Substitutions in a nanobody designed against a PucR family transcriptional regulator

The nanobody covers a largely helical surface of a PucR family transcriptional regulator from Actinomycetes, together with the loops on either side. A tyrosine and a glycine lie near the middle of this patch, with polar and charged side chains around them. All structures and changes in binding described here come from computation, not from experiment.

The target sequence, which may represent a single domain, is: MTSVRAGEITSHVALLAGVPDDVRRGFAAQVLGPVLDHDARSGTGLLETLEVFLDESGSWNRTAARLHLHVNTVRYRIGRVAELTGRDPSSFTDRVDLYLALRSR

The starting nanobody is: QVQLQESGGGLVQPGSSLRLSCAASGFNFSLPEMHWVRQAPGKGPEWVSIIMLMGYFINYATSVKGRFSISRDNPSKTLYLQMNSLRPEDSAVYYCARGTIEMIDDEITRVNIDYRGQGTQVTVSS

In silico complex, binder last:
């Protein structure tokens, strides 16, 4: 029996660690699978662009600078992620879903 | 089944404006890239403009940049093309389309259209 008190789970890392592996992987596969499939076929780097975009708090310019890409390329790629996942990366709750899916891999 | 229905075309004089509309049904309009493509008689199709779901990315062919404006209204499932300062070379059948692009830097290198409507005729002549 695993016993973890609510006051001992104080980070998303600890919270996700308590989720059964098959649930966590299923969530990640459902959310990010289309992005992973796209990247495998095209080599475009949508997943990397999404990770940096989330890391830069949704900043177009900081993301473009960090990836050494034109800002229009970042805009296109994030728009493509939104189309593939059905999530709006400019929405906070959708960013949470996308971030947790990334961390659930 | 996917349906795209264009309207708003007509015969106009050079320098005039027109607004094209495209009513969409049979798919989740709010998700895909939407495009305008045009085809003049005896010529191949020419890509005109793209708008993505959240408006994150909007772009135009160089021949129409600064004169045309694409927009979408997701609740009404309608795509628009505002065409200003029309020229005789803009005469074509205009198609609303669903598809994807490939891009290097800020340059579109390929456009893949999987559905288009029947089109609406725009004729610009004096």
């Amino acid at each position: 029996m695993t016993s973890v008190r609510a006051g001992e789970i104080t980070s998303h890392v600890a919270l996700l660690a308590g989720v059964p592996d098959d649930v966590r992987r299923g969530f990640a596969a459902q959310v990010l699978g289309p992005v992973l499939d796209h990247d495998a076929r095209s080599g475009t780097g949508l997943l990397e662009t999404l990770e940096v975009f989330l890391d830069e708090s949704g900043s177009w310019n900081r993301t473009a600078a960090r990836l050494h890409l034109h800002v229009n390329t970042v805009r296109y790629r994030i728009g493509r992620v939104a189309e593939l996942t059905g999530r709006d990366p400019s929405s906070f709750t959708d960013r949470v879903d996308l971030y947790l899916a990334l961390r659930s891999r | 089944q996917v349906q795209l229905q264009e309207s708003g075309g007509g015969l106009v004089q050079p320098g005039s404006s027109l607004r094209l509309s495209c009513a969409a049904s049979g798919f989740n309009f709010s998700l895909p890239e939407m495009h305008w493509v045009r085809q003049a008689p005896g010529k191949g199709p020419e890509w005109v403009s793209i708008i993505m779901l959240m408006g994150y990315f909007i772009n135009y062919a160089t021949s129409v940049k600064g004169r045309f404006s694409i927009s979408r209204d997701n609740p009404s499932k309608t795509l628009y093309l505002q065409m200003n300062s029309l020229r005789p070379e803009d005469s074509a059948v205009y198609y609303c389309a669903r598809g994807t692009i490939e891009m290097i830097d800020d340059e579109i290198t390929r456009v893949n259209i999987d559905y288009r409507g029947q089109g609406t005729q725009v004729t610009v002549s004096s």

Residues are numbered sequentially along each chain, not by an antibody scheme. In the starting model, binder loop CDR2 spans the target's helical surface from Asn72 to Glu83 and reaches Trp60 and the loop at Asp88 to Ser90. CDR3 lies against target His70, Asn72, Thr73 and Tyr76, while CDR1 places Glu33 beside target Tyr76 and Glu83. Each mutant is made from, and compared with, the baseline, meaning the best design up to that point.

(1) L53A with M103F improves predicted binding. In CDR2, shortening Leu53 to alanine gives up its contact with target Ala82. In CDR3, Phe103 rests on target Asn72 and Tyr76, as the methionine does, and also reaches Thr73. Backbone hydrogen bonds between binder Glu33 and target Glu83, and between binder Asp105 and target Thr73, are lost. Broader packing by the ring may outweigh these losses, although the effects of the two substitutions cannot be separated. Both enter the baseline.

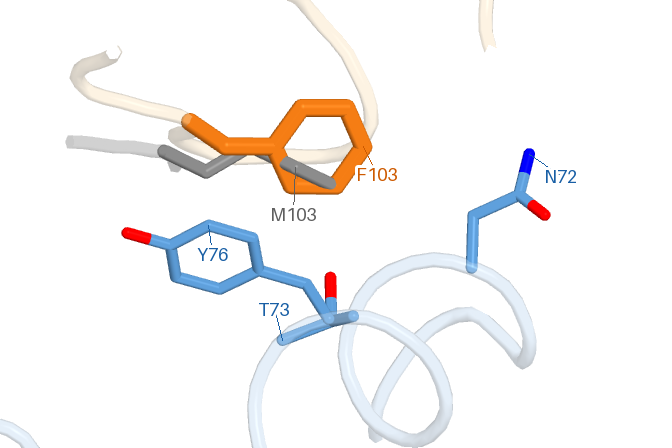
M103F is shown with the old side chain in gray, the new one in orange, and target Asn72, Thr73 and Tyr76 in blue. These views use one predicted model apiece and draw its polar contacts as dashes; only those that persist from model to model count as bonds in the text.

(2) P32N with Y56N leaves predicted binding about the same. Binder position 32, in CDR1, only grazes target Glu83 in either form. Tyr56 in CDR2 packs against target Trp60, Ile78, Gly79, Pro89 and Ser90 and hydrogen-bonds to Asp88 and Ser90, whereas asparagine merely brushes Arg75, Ile78 and Gly79. Binder Glu33 regains its backbone hydrogen bond with target Glu83. The tyrosine may contribute less than its contacts suggest, or its loss may be offset. Neither substitution is kept.

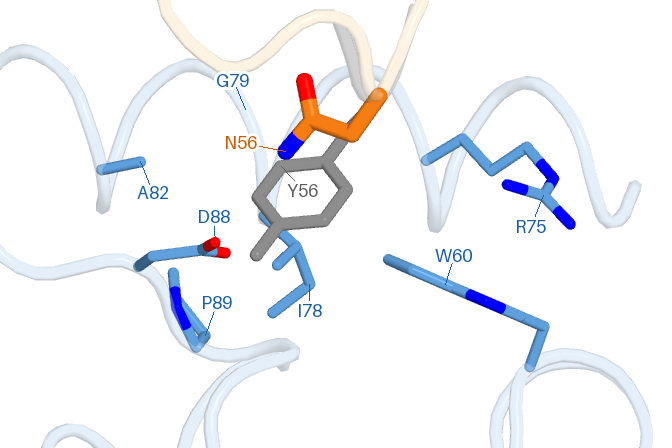
Y56N is shown among target residues including Trp60, Arg75, Ile78, Gly79 and Asp88.

(3) The mutant carrying M52H and F103Y is predicted to bind worse. Met52 in CDR2 lies across target Tyr76, Gly79 and Arg80, but histidine contacts only Gly79, hydrogen-bonding to its backbone. A salt bridge that the baseline forms between binder Glu33 and target Arg80 also disappears. Because binder Tyr103 keeps the contacts of the phenylalanine, loss of the flexible, nonpolar methionine is the likelier cause, though it is not isolated.

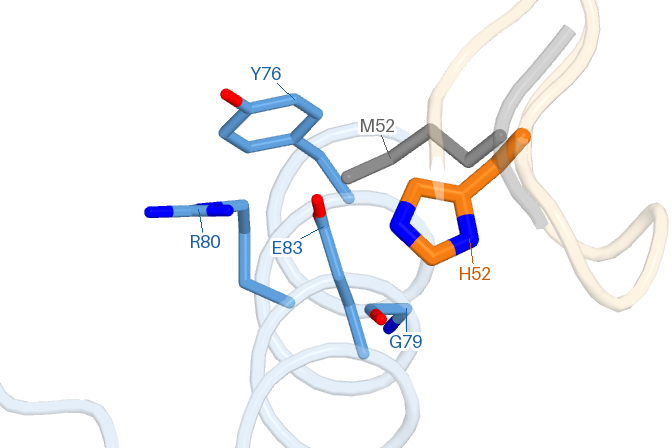
M52H is shown with target Tyr76, Gly79, Arg80 and Glu83.

(4) E33Y weakens the modelled interaction. Binder Glu33 has mixed surroundings, pairing with target Arg80 while sitting near the like charge of Glu83. Tyrosine removes that repulsion and both packs against and hydrogen-bonds to Glu83. These gains apparently do not repay the cost of losing the salt bridge and housing a large ring.

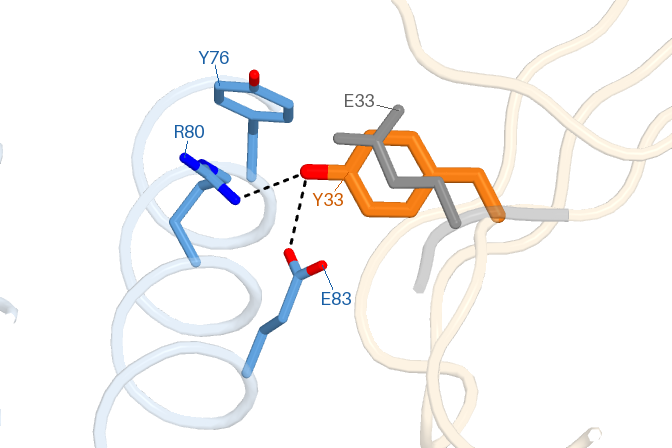
E33Y is shown with target Tyr76, Arg80 and Glu83.

(5) With E33I, predicted binding is reduced. Isoleucine touches target Glu83 but cannot form the salt bridge to Arg80, and binder Phe103 loses contact with target Asn72. A branched, nonpolar side chain seems a poor match for these charged neighbours.

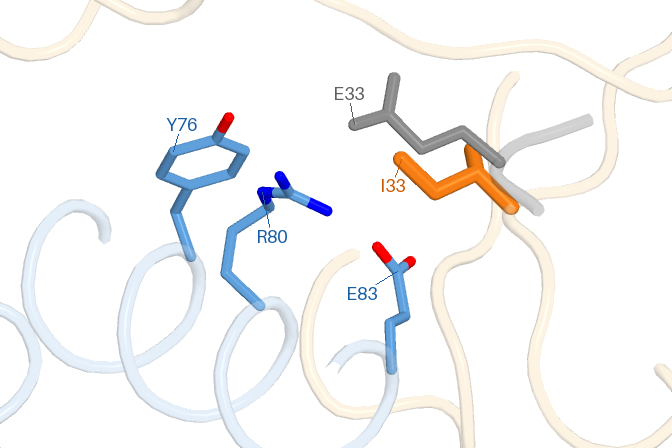
E33I is shown beside target Tyr76, Arg80 and Glu83.

(6) L31Y with F57N ranks far worse. In the baseline, Leu31 of CDR1 is only in marginal contact with target Glu83, while Phe57 of CDR2 lies against target Arg75 and Tyr76. The mutant cannot be placed reliably on the target, so its contacts are unknown. Removing an aromatic ring from the middle of the interface is a plausible cause, but added bulk at binder position 31 could also matter.

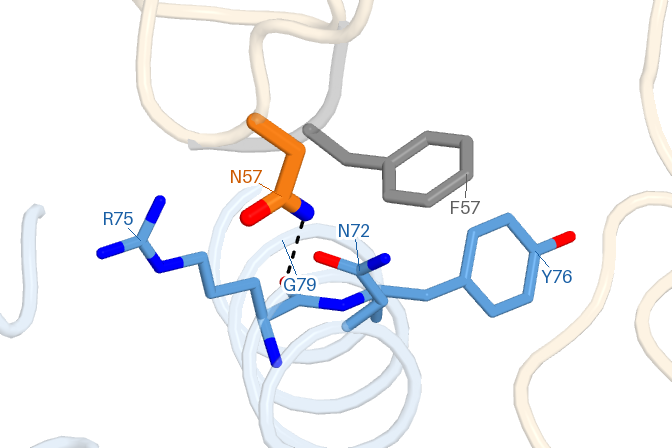
F57N is shown with target Asn72, Arg75, Tyr76 and Gly79.

(7) Together, E33Q and D106H are expected to reduce affinity sharply. They replace binder Glu33, the partner of target Arg80, and Asp106 of CDR3, which rests on target His70. No dependable binding geometry emerges for this mutant. Two negative charges are removed at once, and the responsibility of each remains unresolved.

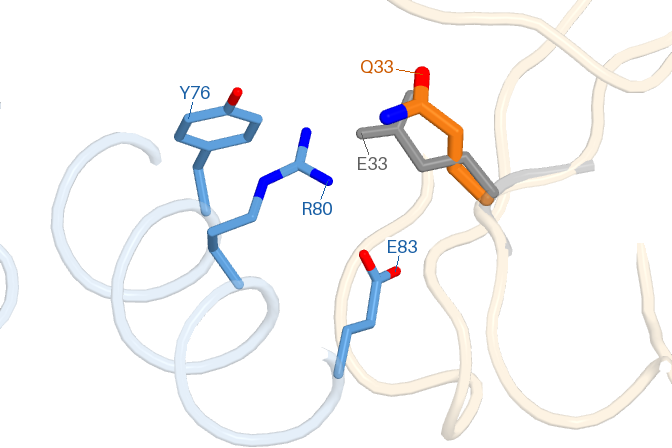
E33Q is shown near target Tyr76, Arg80 and Glu83, with the mutant laid onto the baseline's pose.

(8) E33S makes the modelled interaction stronger. Serine gives up the salt bridge to target Arg80, but replaces the repulsion with Glu83 by side-chain and backbone hydrogen bonds to that residue. Tyrosine and isoleucine also remove the charge, and tyrosine also forms a hydrogen bond, so the advantage probably lies in combining a hydroxyl with small size. Ser33 joins the baseline.

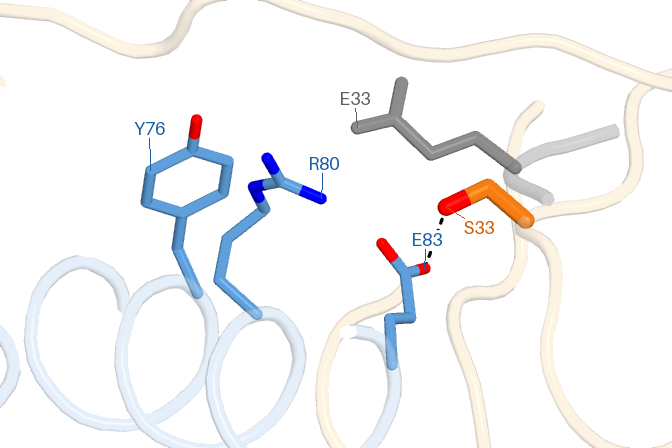
E33S is shown with target Tyr76, Arg80 and Glu83.

(9) Predicted binding is reduced by I101P with F103M. In CDR3, Pro101 preserves the isoleucine's packing and backbone hydrogen bond with target Tyr76. Binder Met103 retains target Thr73 and Tyr76 but loses Asn72, and a new hydrogen bond from binder Asp106 to target Thr73 does not rescue the mutant. The result fits a preference for phenylalanine at binder position 103, although proline may also constrain the loop unfavorably.

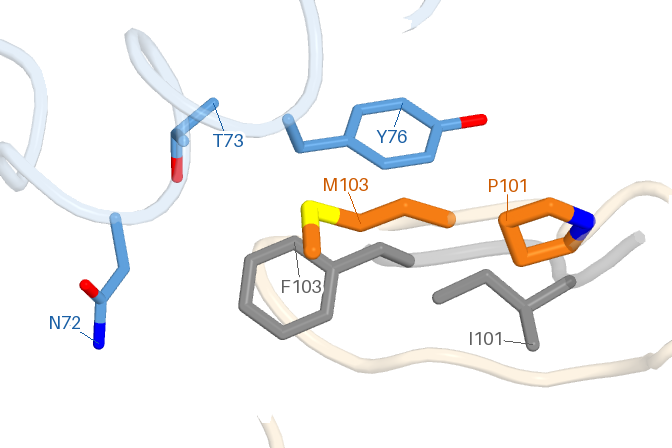
F103M and I101P are shown with target Asn72, Thr73 and Tyr76.

(10) The mutant with P32H and M54N is predicted to bind much worse. In the baseline, binder Pro32 scarcely reaches target Glu83, and Met54 of CDR2 leans on target Asp88. The mutant's position on the target is too uncertain to assign contacts. Loss of nonpolar packing in CDR2, a bulkier residue in CDR1, or both could be responsible.

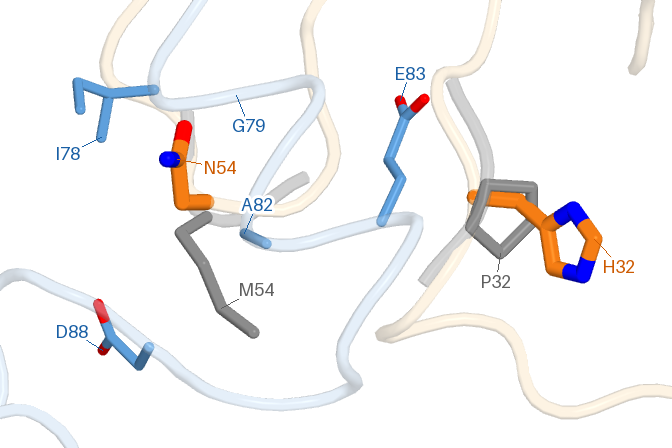
M54N and P32H are shown near target Ala82, Glu83 and Asp88, with the mutant laid onto the baseline's pose.

(11) M54F with Y56L greatly improves predicted binding. Binder Phe54 keeps the contact with target Asp88 and extends to Ala82 and Arg87, bridging helix and loop. Binder Leu56 retains the packing against target Trp60, Ile78 and Gly79 and the baseline's backbone hydrogen bond with Arg75, while shedding the tyrosine's contacts with Asp88, Pro89 and Ser90. Binder Gly55 gains its own backbone hydrogen bond with target Arg75. The pair plausibly seats CDR2 more snugly, with leucine matching a nonpolar patch, and both substitutions are carried forward.

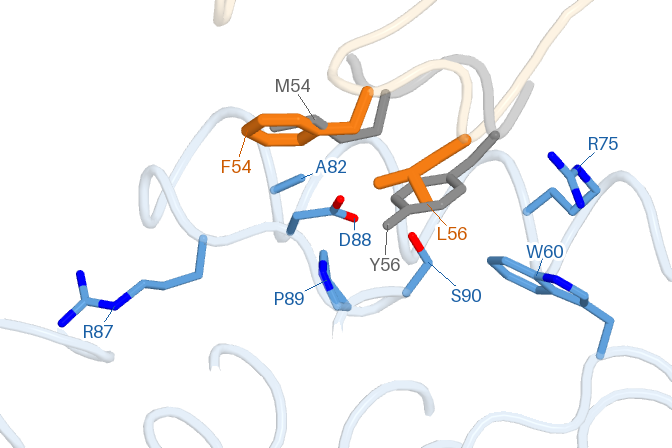
Y56L and M54F are shown with target Trp60, Arg75, Ala82 and Arg87 to Ser90.

(12) D106T leaves the modelled interaction essentially unchanged. Threonine rests against target His70 just as aspartate does, suggesting that this contact does not need a negative charge. The baseline keeps Asp106.

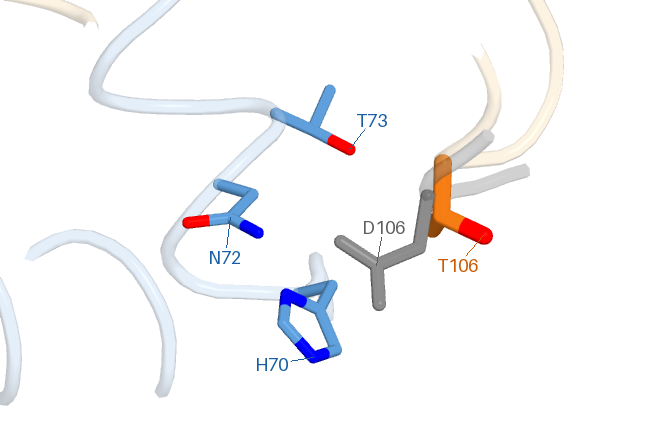
D106T is shown with target His70, Asn72 and Thr73.

(13) A53K is expected to reduce affinity greatly. Binder Ala53 makes only glancing contact with target Ala82 and Glu83, and lysine likewise skims Ala82 and Gly86, forming no salt bridge. Binder Met52 gains contact with target Glu83, while binder Leu31 loses the packing against target Gly86 that it has in the current baseline. These small shifts do not readily explain so large an effect. One possibility is that a long, charged side chain is costly to accommodate here.

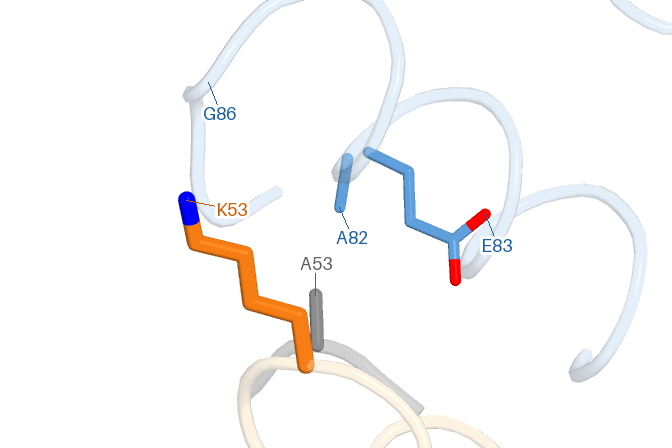
A53K is shown with target Ala82, Glu83 and Gly86.

(14) P32N alone ranks about level with the baseline. Asparagine, like proline, stays at the fringe of target Glu83. Binder Ala53 gains packing and a backbone hydrogen bond with that glutamate, while binder Phe54 loses contact with target Arg87, changes that may cancel. The baseline keeps Pro32.

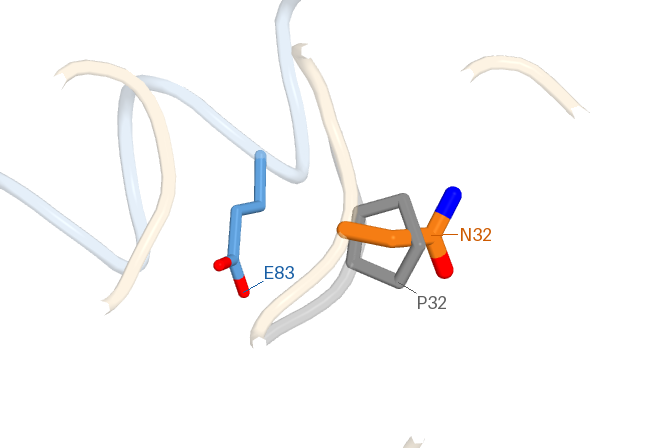
P32N is shown beside target Glu83.

(15) With F54L and D106P, the modelled interaction gets much weaker. Binder Leu54 reaches only target Asp88, giving up Ala82 and Arg87, and the backbone hydrogen bond between binder Gly55 and target Arg75 is lost. Binder Pro106 no longer holds the contact with target His70. Leucine, like methionine, appears unable to cover the surface that the ring spans, but the proline may share the blame.

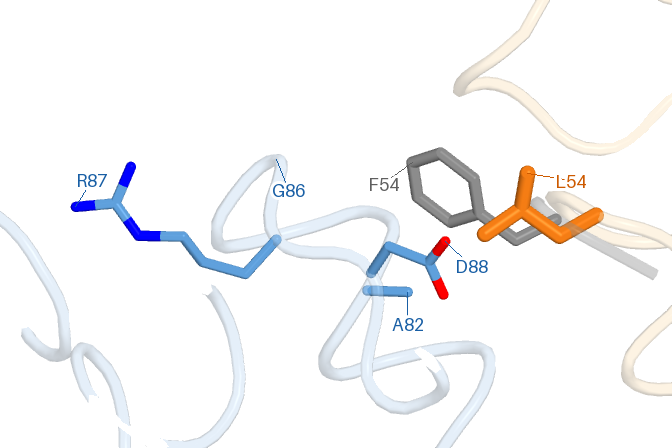
F54L is shown with target Ala82, Gly86, Arg87 and Asp88.

(16) F57T with D106Q is predicted to bind far worse. In the baseline, binder Phe57 covers target Asn72, Arg75 and Tyr76, and binder Asp106 meets target His70. The mutant docks differently: its Thr57 touches target Val13 and hydrogen-bonds to the backbone of target Arg103, and its Gln106 has no consistent partner. Together with mutant 6, this suggests that Phe57 helps anchor the nanobody, although both mutants carry a second substitution.

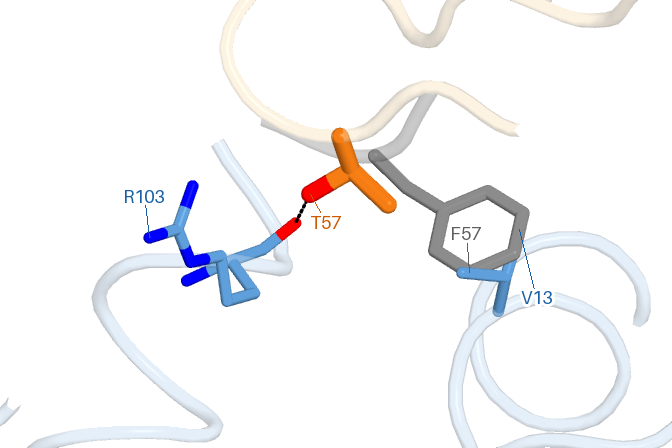
F57T is shown with target Val13 and Arg103, with the baseline binder laid onto the mutant's pose.

(17) L31I with A53R strongly reduces predicted binding. Binder Ile31 loses the leucine's packing against target Gly86 and only brushes Glu83. Binder Arg53 presses against target Glu83, which alanine hardly reaches, but forms no salt bridge, and binder Met52 also gains contact with that glutamate. The outcome echoes A53K and suggests that long, basic side chains do not suit this position, though L31I may contribute.

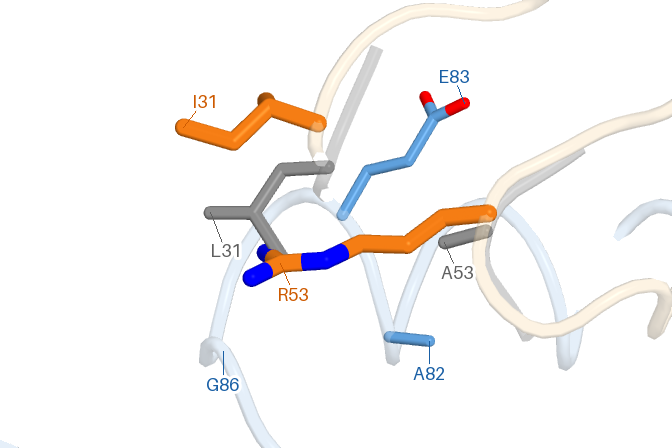
A53R and L31I are shown with target Ala82, Glu83 and Gly86.

The best design overall is mutant 11, which carries E33S, L53A, M54F, Y56L and M103F. It is predicted to bind far better than the starting nanobody, and its interface is modelled with confidence.

Its sequence is: QVQLQESGGGLVQPGSSLRLSCAASGFNFSLPSMHWVRQAPGKGPEWVSIIMAFGLFINYATSVKGRFSISRDNPSKTLYLQMNSLRPEDSAVYYCARGTIEFIDDEITRVNIDYRGQGTQVTVSS

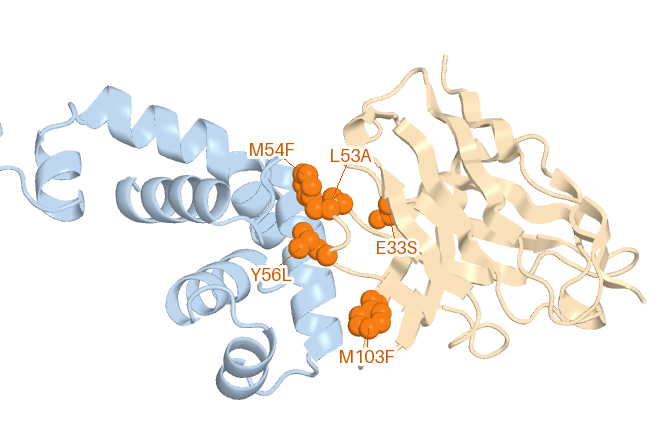
The final complex is shown with the target in pale blue, the binder in pale orange, and the side chains that differ from the start as orange spheres.

Against this target, the predictions favor nonpolar and aromatic packing supported by backbone hydrogen bonds. CDR2 carries most of the interface. Its flexible Met52 lies over target Tyr76, Gly79 and Arg80, and its aromatic Phe57 over target Asn72, Arg75 and Tyr76. Binder Phe54 and Leu56 are favored as a pair, with the ring against target Ala82, Arg87 and Asp88 and the aliphatic chain against target Trp60, Ile78 and Gly79. Backbone hydrogen bonds tie binder Gly55 and Leu56 to target Arg75. From CDR3, Ile101 and Phe103 add further nonpolar packing around target Tyr76, and from CDR1, Leu31 rests on target Gly86.

At the margins, the predictions favor a small polar residue at binder position 33, although the serine's hydrogen bonds are not among the steady contacts of the final model. Alanine suffices at binder position 53, while position 32 tolerates asparagine and position 106 threonine. The clearest things to avoid in the binder are tyrosine or isoleucine at 33 and a long, basic side chain at 53, despite the nearby target Glu83. On the less direct evidence of paired substitutions, the predictions also disfavor polar replacements at binder positions 52, 54 and 57 and proline at 101 or 106.